Mutating a nanobody against a bacterial 2'-5' RNA ligase

A glutamate in a surface loop was the most distinctive residue of this site, since the starting nanobody held it in a cluster of polar bonds. It belonged to the target, a 2'-5' RNA ligase from Bacteroidota. Every structure and effect described here came from computation, and none was measured in an experiment.

Target sequence: MQHSRQQLTLFINEERGLFESIRVRYNPAQHALIAAHITLCREDELLLPKVVDNIRSLRLQPITVTLGPPARFADGRGLWLPGVGENTGFHELRTQLLNGVVAIPRHQHPHITLIHPRNGLCTTAIFDELKEYRFPTRLRFQQISLICQQGENAWELQEQFELSY

Starting nanobody: QVQLVESGGGLVQPGGSLRLSCAASGIDLSIASVGWYRQAPGKQRELVARSITSRVTNYADSVKGRFTISRDNDKSTVYLQMNSLKPEDTAVYYCNIERGFSDPPRDFESWGQGTQVTVSS

A model of the two together, with the target as the first chain:
């Protein structure tokens, strides 16, 4: 039996090489499954006919996500760039996409995972090396990507939507 | 350790107003969703209002136009301004904070002990 999952995500385009060089080096297993991104809506939040209708019927604007310095998470095994401040644009986009799906969306903290705890390990030595690294702190997103994973295979792009202004 | 303390409840006549406050300690509100729930005797706890950010808010239909949720992230305080109160607003009101953090999406949730609001003529 083949399980599939679908998500909406924001793939990193600005300075992508910077993020991917770190992910290839420290978390190659996750790099092989999906490019650097900020998850927008997880599979348990999607009612795709309605969400796609929202995307196509609304004039969605590009958003900027503001990120803080690297932080460890998930029992200390993972490393991420967490969103800082309110990131109102990200949350407004989520609310628009989930209109008519849930009455009030749950909170989703925007972030970029550099080392995923499922298949990576952020040792203290790795954290010490990366905590002073100068990552971009503001990233602009002009596209939403619908992606699908079957089983434990790499995530595949299904459709891409422009956030036009 | 996150702690939530509600205040501002009390007895008020129909048509009156109350302002509830929730003091939060141990958490940065700017990265959290805050909400107010209420529970009347014999009923299930229901969402009244939620502030995902200072500008992204949602309300139950029964309170739209009468209640306003707001927050002061610098003071770690959440407010619920309740206007045009009705007897059916009588309930214990609870402050709630949640943050979706990775897997699972909601990795933190905390509740206050509640404050009684009674609207009677």
């Amino acid at each position: 039996m083949q399980h599939s999952r679908q998500q909406l995500t924001l793939f990193i385009n600005e300075e992508r090489g910077l993020f991917e060089s770190i992910r290839v080096r420290y978390n190659p297993a996750q790099h092989a499954l999906i490019a650097a991104h900020i998850t927008l809506c997880r599979e348990d939040e999607l009612l795709l006919p309605k969400v796609v209708d929202n995307i196509r019927s609304l004039r969605l604007q590009p958003i900027t996500v503001t990120l803080g310095p690297p932080a460890r998470f998930a029992d200390g095994r993972g490393l991420w760039l967490p969103g800082v401040g309110e990131n109102t644009g990200f949350h407004e986009l989520r609310t628009q996409l989930l209109n008519g799906v849930v009455a009030i969306p749950r909170h989703q903290h925007p972030h970029i995972t550099l080392i995923h705890p499922r298949n990576g390990l952020c040792t203290t030595a790795i954290f010490d090396e990366l905590k002073e690294y100068r990552f971009p702190t503001r990233l602009r997103f002009q596209q939403i990507s619908l992606i699908c994973q079957q089983g434990e295979n790499a995530w595949e792009l299904q459709e891409q939507f422009e956030l036009s202004y | 350790q996150v702690q939530l303390v509600e205040s501002g409840g009390g007895l008020v006549q129909p048509g009156g107003s109350l302002r509830l406050s929730c003091a939060a300690s141990g958490i940065d509100l700017s990265i959290a969703s805050v909400g107010w729930y209420r529970q009347a005797p014999g009923k299930q706890r229901e969402l009244v209002a939620r502030s995902i950010t200072s500008r992204v808010t949602n309300y139950a239909d029964s309170v739209k136009g009468r209640f306003t949720i707001s927050r002061d992230n610098d003071k770690s305080t959440v407010y619920l301004q309740m206007n045009s109160l009705k007897p059916e607003d009588t309930a214990v009101y609870y402050c709630n904070i949640e943050r979706g953090f990775s897997d699972p999406p909601r990795d933190f949730e905390s509740w206050g002990q509640g404050t009684q609001v009674t609207v009677s003529s």

Residues are numbered sequentially along each chain, without an antibody numbering scheme. The glutamate was target E86, which accepted hydrogen bonds from nanobody S54 and N73 and formed a salt bridge with nanobody R71. Nearby, CDR2 rested on a target helix around H91, while CDR1 and CDR3 met a target loop carrying H107 and H109. Target I104, earlier in that loop, lay against nanobody L47, R50 and N58.

All mutations were in the nanobody. Each variant was built from the best design so far, called the reference, and compared with it.

1. A32V+S33A raised the predicted affinity. Both positions lay in CDR1, beside target H107. Residue 32 only grazed the histidine as either alanine or valine, and residue 33 packed against it with or without its hydroxyl. Elsewhere, the backbone of nanobody S102 lost a hydrogen bond to target R42. A slightly more hydrophobic surface may have suited the histidine ring, but the contacts offered no clear explanation, and neither mutation could be credited alone. This variant became the reference.

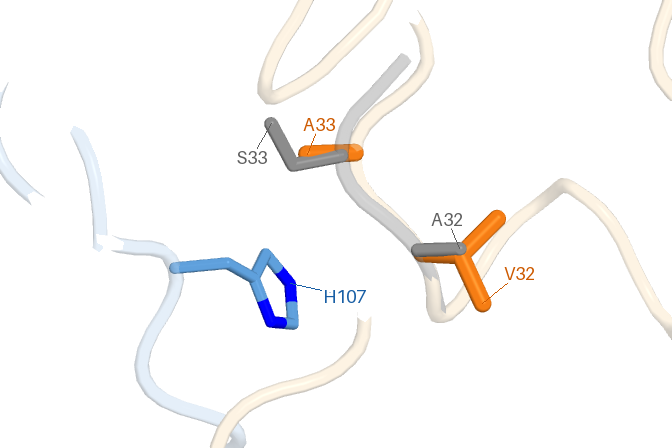
A32V+S33A beside target H107, with the old side chains in gray, the new ones in orange and the target's residues in blue. Here and below, any dashes link polar atoms that lie close in one sampled model; only those that persist from model to model count as bonds in the text.

2. With N58F, the nanobody was predicted to bind more tightly. The asparagine in CDR2 had hardly reached target I104, whereas phenylalanine packed against target T95, I104 and P105. These residues offer a largely nonpolar surface where a helix meets a loop, and the aromatic ring probably covered it in a way that a short, polar amide could not. F58 was carried forward in the new reference.

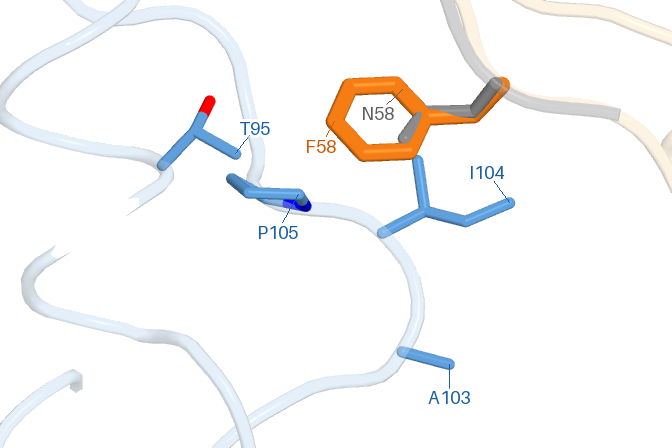
N58F with target T95, A103, I104 and P105.

3. S54A+F101G left the predicted affinity about the same. In CDR2, alanine gave up the serine's side-chain hydrogen bond to target E86 but kept the backbone one. In CDR3, F101 had only brushed target R42, while the glycine backbone bonded to target R42, H107 and Q108. Nanobody P105 also came to rest on target H111. Gains in the more flexible loop may have offset the lost hydroxyl, or neither change may have mattered much. The reference was kept.

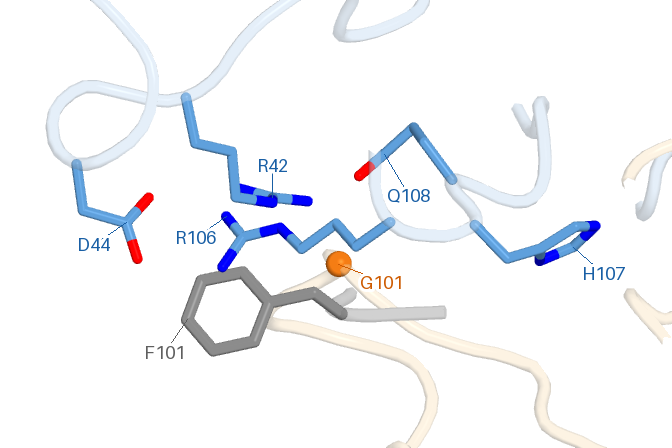
F101G with target R42, D44, R106, H107 and Q108.

4. Predicted affinity fell sharply with I52Y+R99Q. In the reference, I52 of CDR2 packed against target H91 and H107, and R99 of CDR3 lay against target H107 and H109. The variant could not be placed on the target with confidence, so its contacts were unknown. Tyrosine may have been too large for the space between the histidines, although the loss of the long arginine could also have contributed. Both mutations were discarded.

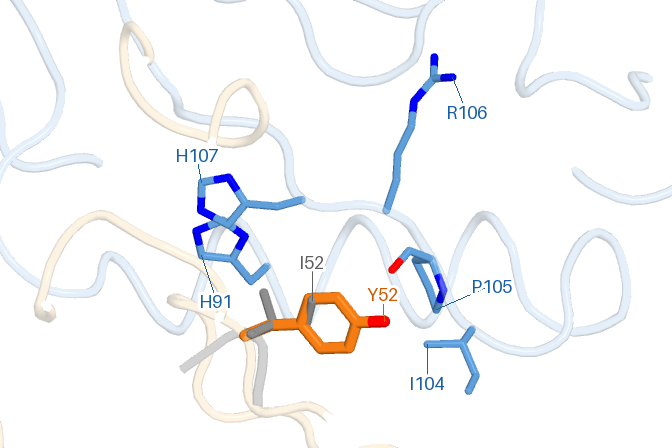
I52Y, with the variant laid onto the earlier design's pose, beside target H91, I104, P105, R106 and H107.

5. V34P made no real difference to predicted affinity. Neither valine nor proline at this CDR1 position touched the target consistently, yet contacts shifted elsewhere. Nanobody F101 gained backbone hydrogen bonds with target H107 and H109, while R50 lost its hold on target I104 and P105, and E98 lost its bond to the target H107 backbone. Proline restricts the backbone and may have moved neighboring residues, trading some contacts for others. V34 stayed in the reference.

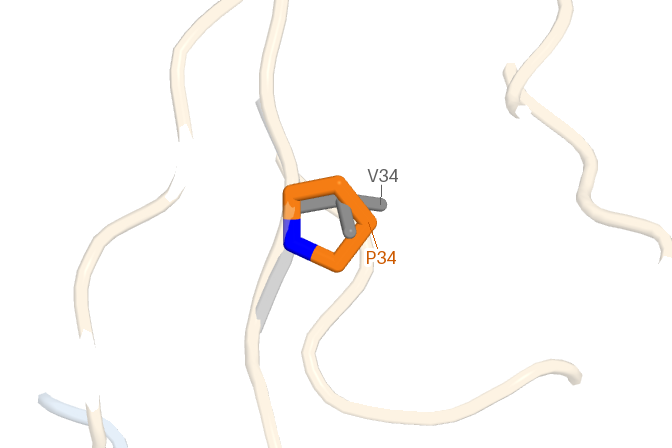
V34P, with no target residue close enough to be drawn.

6. For F101E+P104D, both in CDR3, predicted affinity held roughly steady. Glutamate packed on target W80, where phenylalanine had merely grazed target R42. Aspartate made no lasting contact, giving up the proline's packing on target F73, H116 and P117. Nanobody D103 gained a hydrogen bond to target T113, and I31 lost contact with target H109. This part of CDR3 seemed able to settle in several comparable arrangements, even with added negative charge. Neither mutation was retained.

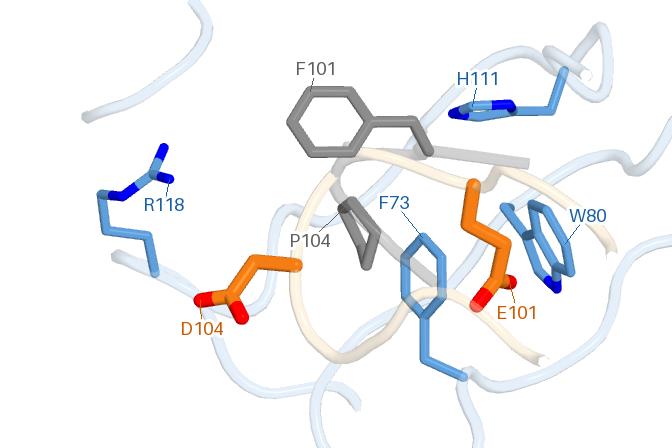
F101E+P104D, with the old binder laid onto the new pose, beside target F73, W80, H111 and R118.

7. S54I+E98D was predicted to bind far more weakly. Isoleucine kept the backbone bond to target E86 but put a branched hydrocarbon against it in place of a hydrogen-bonding hydroxyl. Aspartate, shorter than glutamate, lost the bond to the target H107 backbone and scarcely touched that residue. Nanobody I31 and R99 also left target H109, and G100 lost a bond to target H107, despite new backbone bonds from F101 and S102. Crowding a carboxylate with a nonpolar group was a plausible cost, but the mutations were not separated. The reference stood.

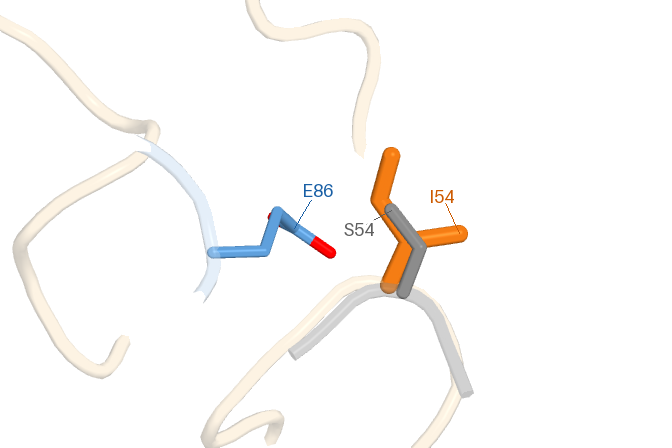
S54I beside target E86.

8. S54Y+R99L lowered the predicted affinity. Like isoleucine, tyrosine packed on target E86 and kept only the backbone hydrogen bond. Leucine still reached target H109 but lost the arginine's contact with target H107, while the backbone of nanobody F101 gained a bond to target R106. Bulk at position 54 had again accompanied a loss, whereas the variant with alanine had held level. The shorter side chain at 99 might have shared the blame, and neither mutation was kept.

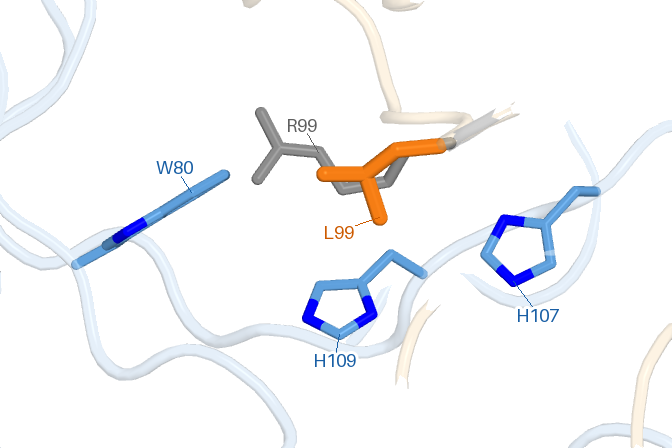
R99L with target W80, H107 and H109.

9. R50A caused a large decrease in predicted affinity. This CDR2 arginine had packed along target I104 and donated a hydrogen bond to the backbone of target P105, while alanine barely reached the isoleucine. Nanobody E98 and G100 also lost bonds to target H107, and R99 lost contact with target H109. A new bond from T53 to target T88 did not compensate. Arginine combines a long aliphatic stem with a polar tip, and it probably helped hold the target loop where CDR3 could meet it. R50 was retained.

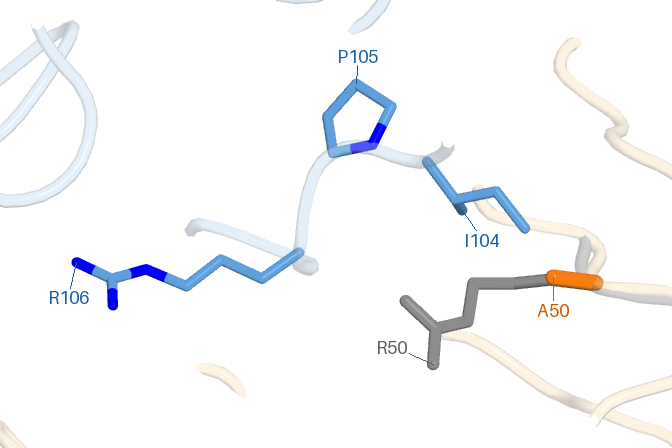
R50A with target I104, P105 and R106.

10. The T53Y variant was predicted to bind much worse. The small threonine in CDR2 had packed against target E86 and H91, and no reliable binding arrangement emerged with tyrosine. The likeliest reading was that a large ring did not fit between the target's loop and helix. The reference was unchanged.

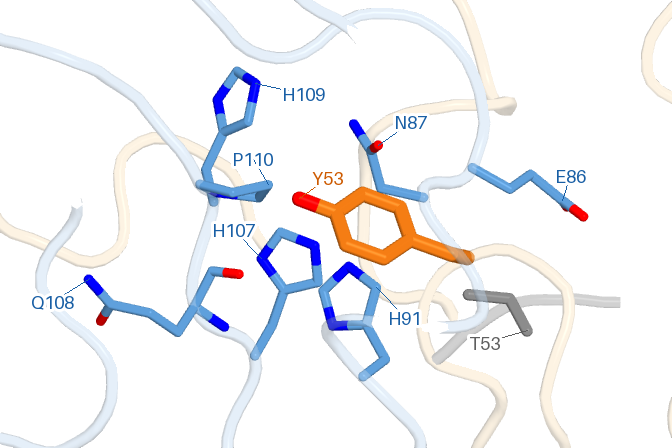
T53Y, with the variant laid onto the earlier design's pose, beside target E86, N87, H91, H107, Q108, H109 and P110.

11. Predicted affinity decreased with F58N+P104G. Restoring asparagine removed the packing on target T95, I104 and P105. In CDR3, glycine only skimmed target F73, where proline had packed on target F73, H116 and P117. Nanobody V56 gained contact with target E92. The result agreed with the benefit of F58 seen in variant 2, although a looser CDR3 could have added to the loss. The variant was set aside.

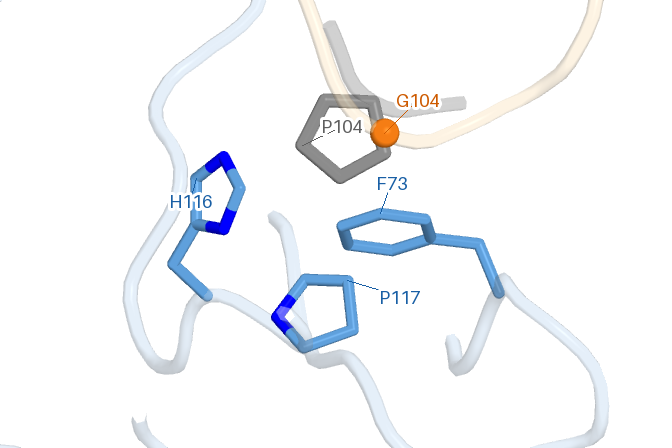
P104G with target F73, H116 and P117.

12. E98S had little effect on predicted affinity. Serine lost the glutamate's hydrogen bond to the target H107 backbone and most of its packing there, while nanobody D103 gained a salt bridge with target R118. The glutamate's contacts thus seemed dispensable, or at least easy to replace. This pointed toward S54I as the larger problem in variant 7, though aspartate and serine need not behave alike. The reference stayed as it was.

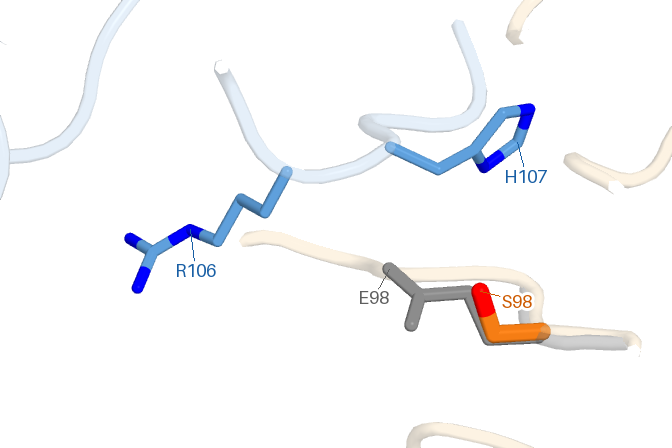
E98S beside target R106 and H107.

13. With I31F, predicted affinity dropped steeply. Isoleucine in CDR1 had touched both target V84 and H109, whereas phenylalanine packed only on V84. Both side chains are hydrophobic, so shape was the more likely problem, with a flat, rigid ring fitting less well than a compact, branched chain. One lost contact did not fully explain so large a fall. I31 was kept.

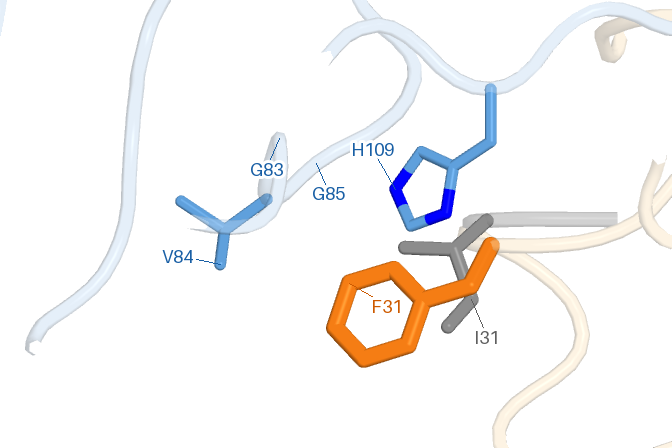
I31F with target G83, V84, G85 and H109.

14. P104D on its own left predicted affinity essentially unchanged. The proline's packing on target F73, H116 and P117 disappeared, and aspartate only brushed target R42. Meanwhile, the backbone of nanobody S102 bonded to target R42, and nanobody P105 packed on target R106. As in variant 6, CDR3 appeared to find substitute contacts, which made the loss of F58 the more probable cause of the decline in variant 11. The mutation was not adopted.

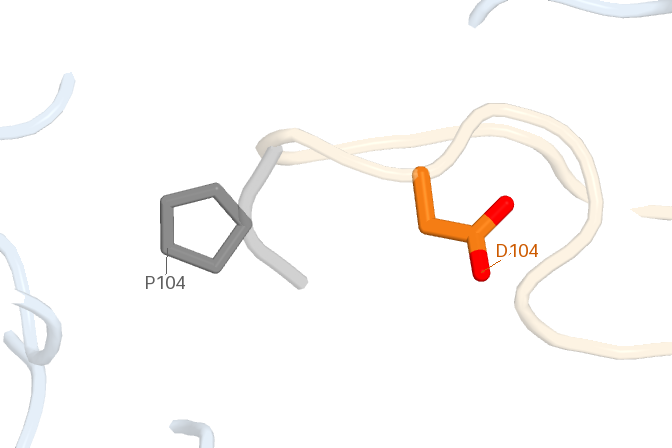
P104D, with the old binder laid onto the new pose and no target residue close enough to be drawn.

15. R50F+S54Y was predicted to bind far worse. The reference used R50 to hold target I104 and P105, and S54 to bond with target E86, but the variant's position on the target was too uncertain for its contacts to be read. Phenylalanine cannot donate the arginine's hydrogen bond, and tyrosine again brought bulk to position 54. Either could have contributed, and both were dropped.

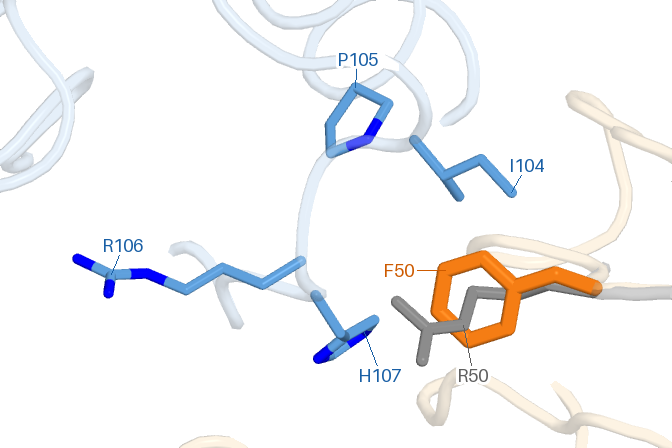
R50F, with the variant laid onto the earlier design's pose, beside target I104, P105, R106 and H107.

16. I31N reduced the predicted affinity. Asparagine kept contact with target H109 but lost target V84, the reverse of phenylalanine. Farther away, nanobody L47 and R50 came off target I104, and R50 lost its bond to the target P105 backbone. A polar amide is a poor partner for valine, and the two substitutions together suggested that position 31 needed both nonpolar character and a suitable shape. The reference again remained.

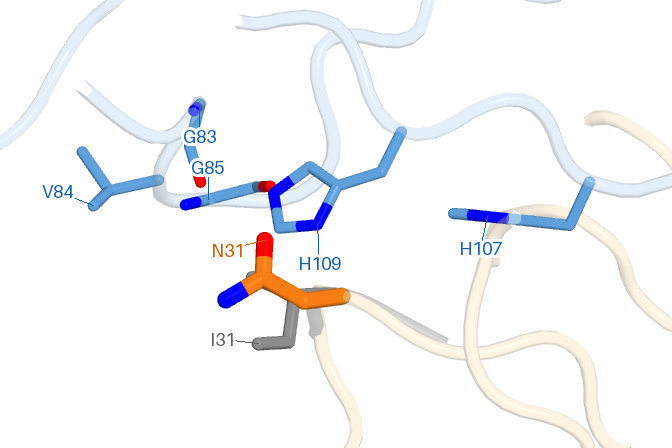
I31N with target G83, V84, G85, H107 and H109.

17. Predicted affinity rose with E98Q+P105L, both in CDR3. Glutamine lost the bond to the target H107 backbone and only grazed that residue, and nanobody position 105 had no consistent target contact as either proline or leucine. The gains lay elsewhere: nanobody T53 bonded to target T88, R99 to target H109, and the G100 backbone to that of target H107. Nanobody P104 left target H116 and P117. Removing a charge and a rigid proline may have let CDR3 settle better, but neither mutation was tested alone. This variant became the reference.

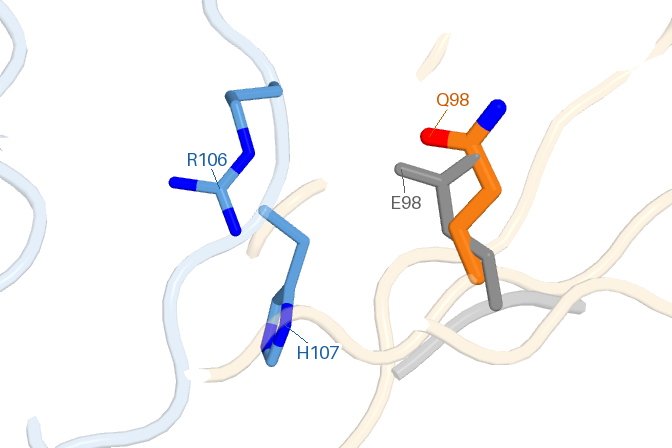
E98Q beside target R106 and H107.

Variant 17 was the best design overall. It carried A32V+S33A+N58F+E98Q+P105L and was predicted to bind far more tightly than the starting nanobody, with a confidently modelled interface.

Final nanobody: QVQLVESGGGLVQPGGSLRLSCAASGIDLSIVAVGWYRQAPGKQRELVARSITSRVTFYADSVKGRFTISRDNDKSTVYLQMNSLKPEDTAVYYCNIQRGFSDPLRDFESWGQGTQVTVSS

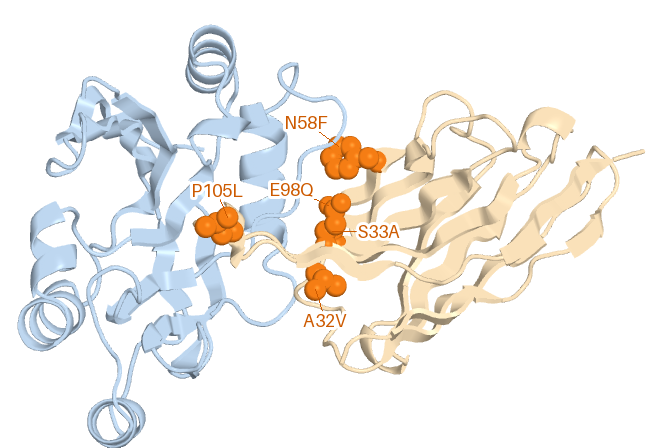
The whole final complex, with the target in pale blue, the binder in pale orange and the side chains that differ from the start as orange spheres.

Against this target, the predictions favored an aromatic residue at nanobody position 58, covering target T95, I104 and P105, and an arginine at 50 that packed along the same loop and bonded to its backbone. Near target E86 and H91, they favored compact side chains: I52, T53 and a small residue at 54. Nanobody R71 and N73 also held E86 in the final model, though neither was tested. Isoleucine was preferred at 31, even though it was not among the final design's steady contacts.

In CDR3, the final model used R99 and the G100 backbone to bond with target H109 and H107. Nanobody F101 packed on target W80, H109 and H111, S102 bonded to target T39 and H111, and D107 formed salt bridges with target R42 and R106. Positions 98, 101 and 104 tolerated some very different side chains, so their individual contacts seemed less critical. The predictions argued against replacing R50, putting a ring or an amide at 31, and adding bulk at 52 to 54, with the evidence for bulk clearest at 53, where tyrosine was tested alone.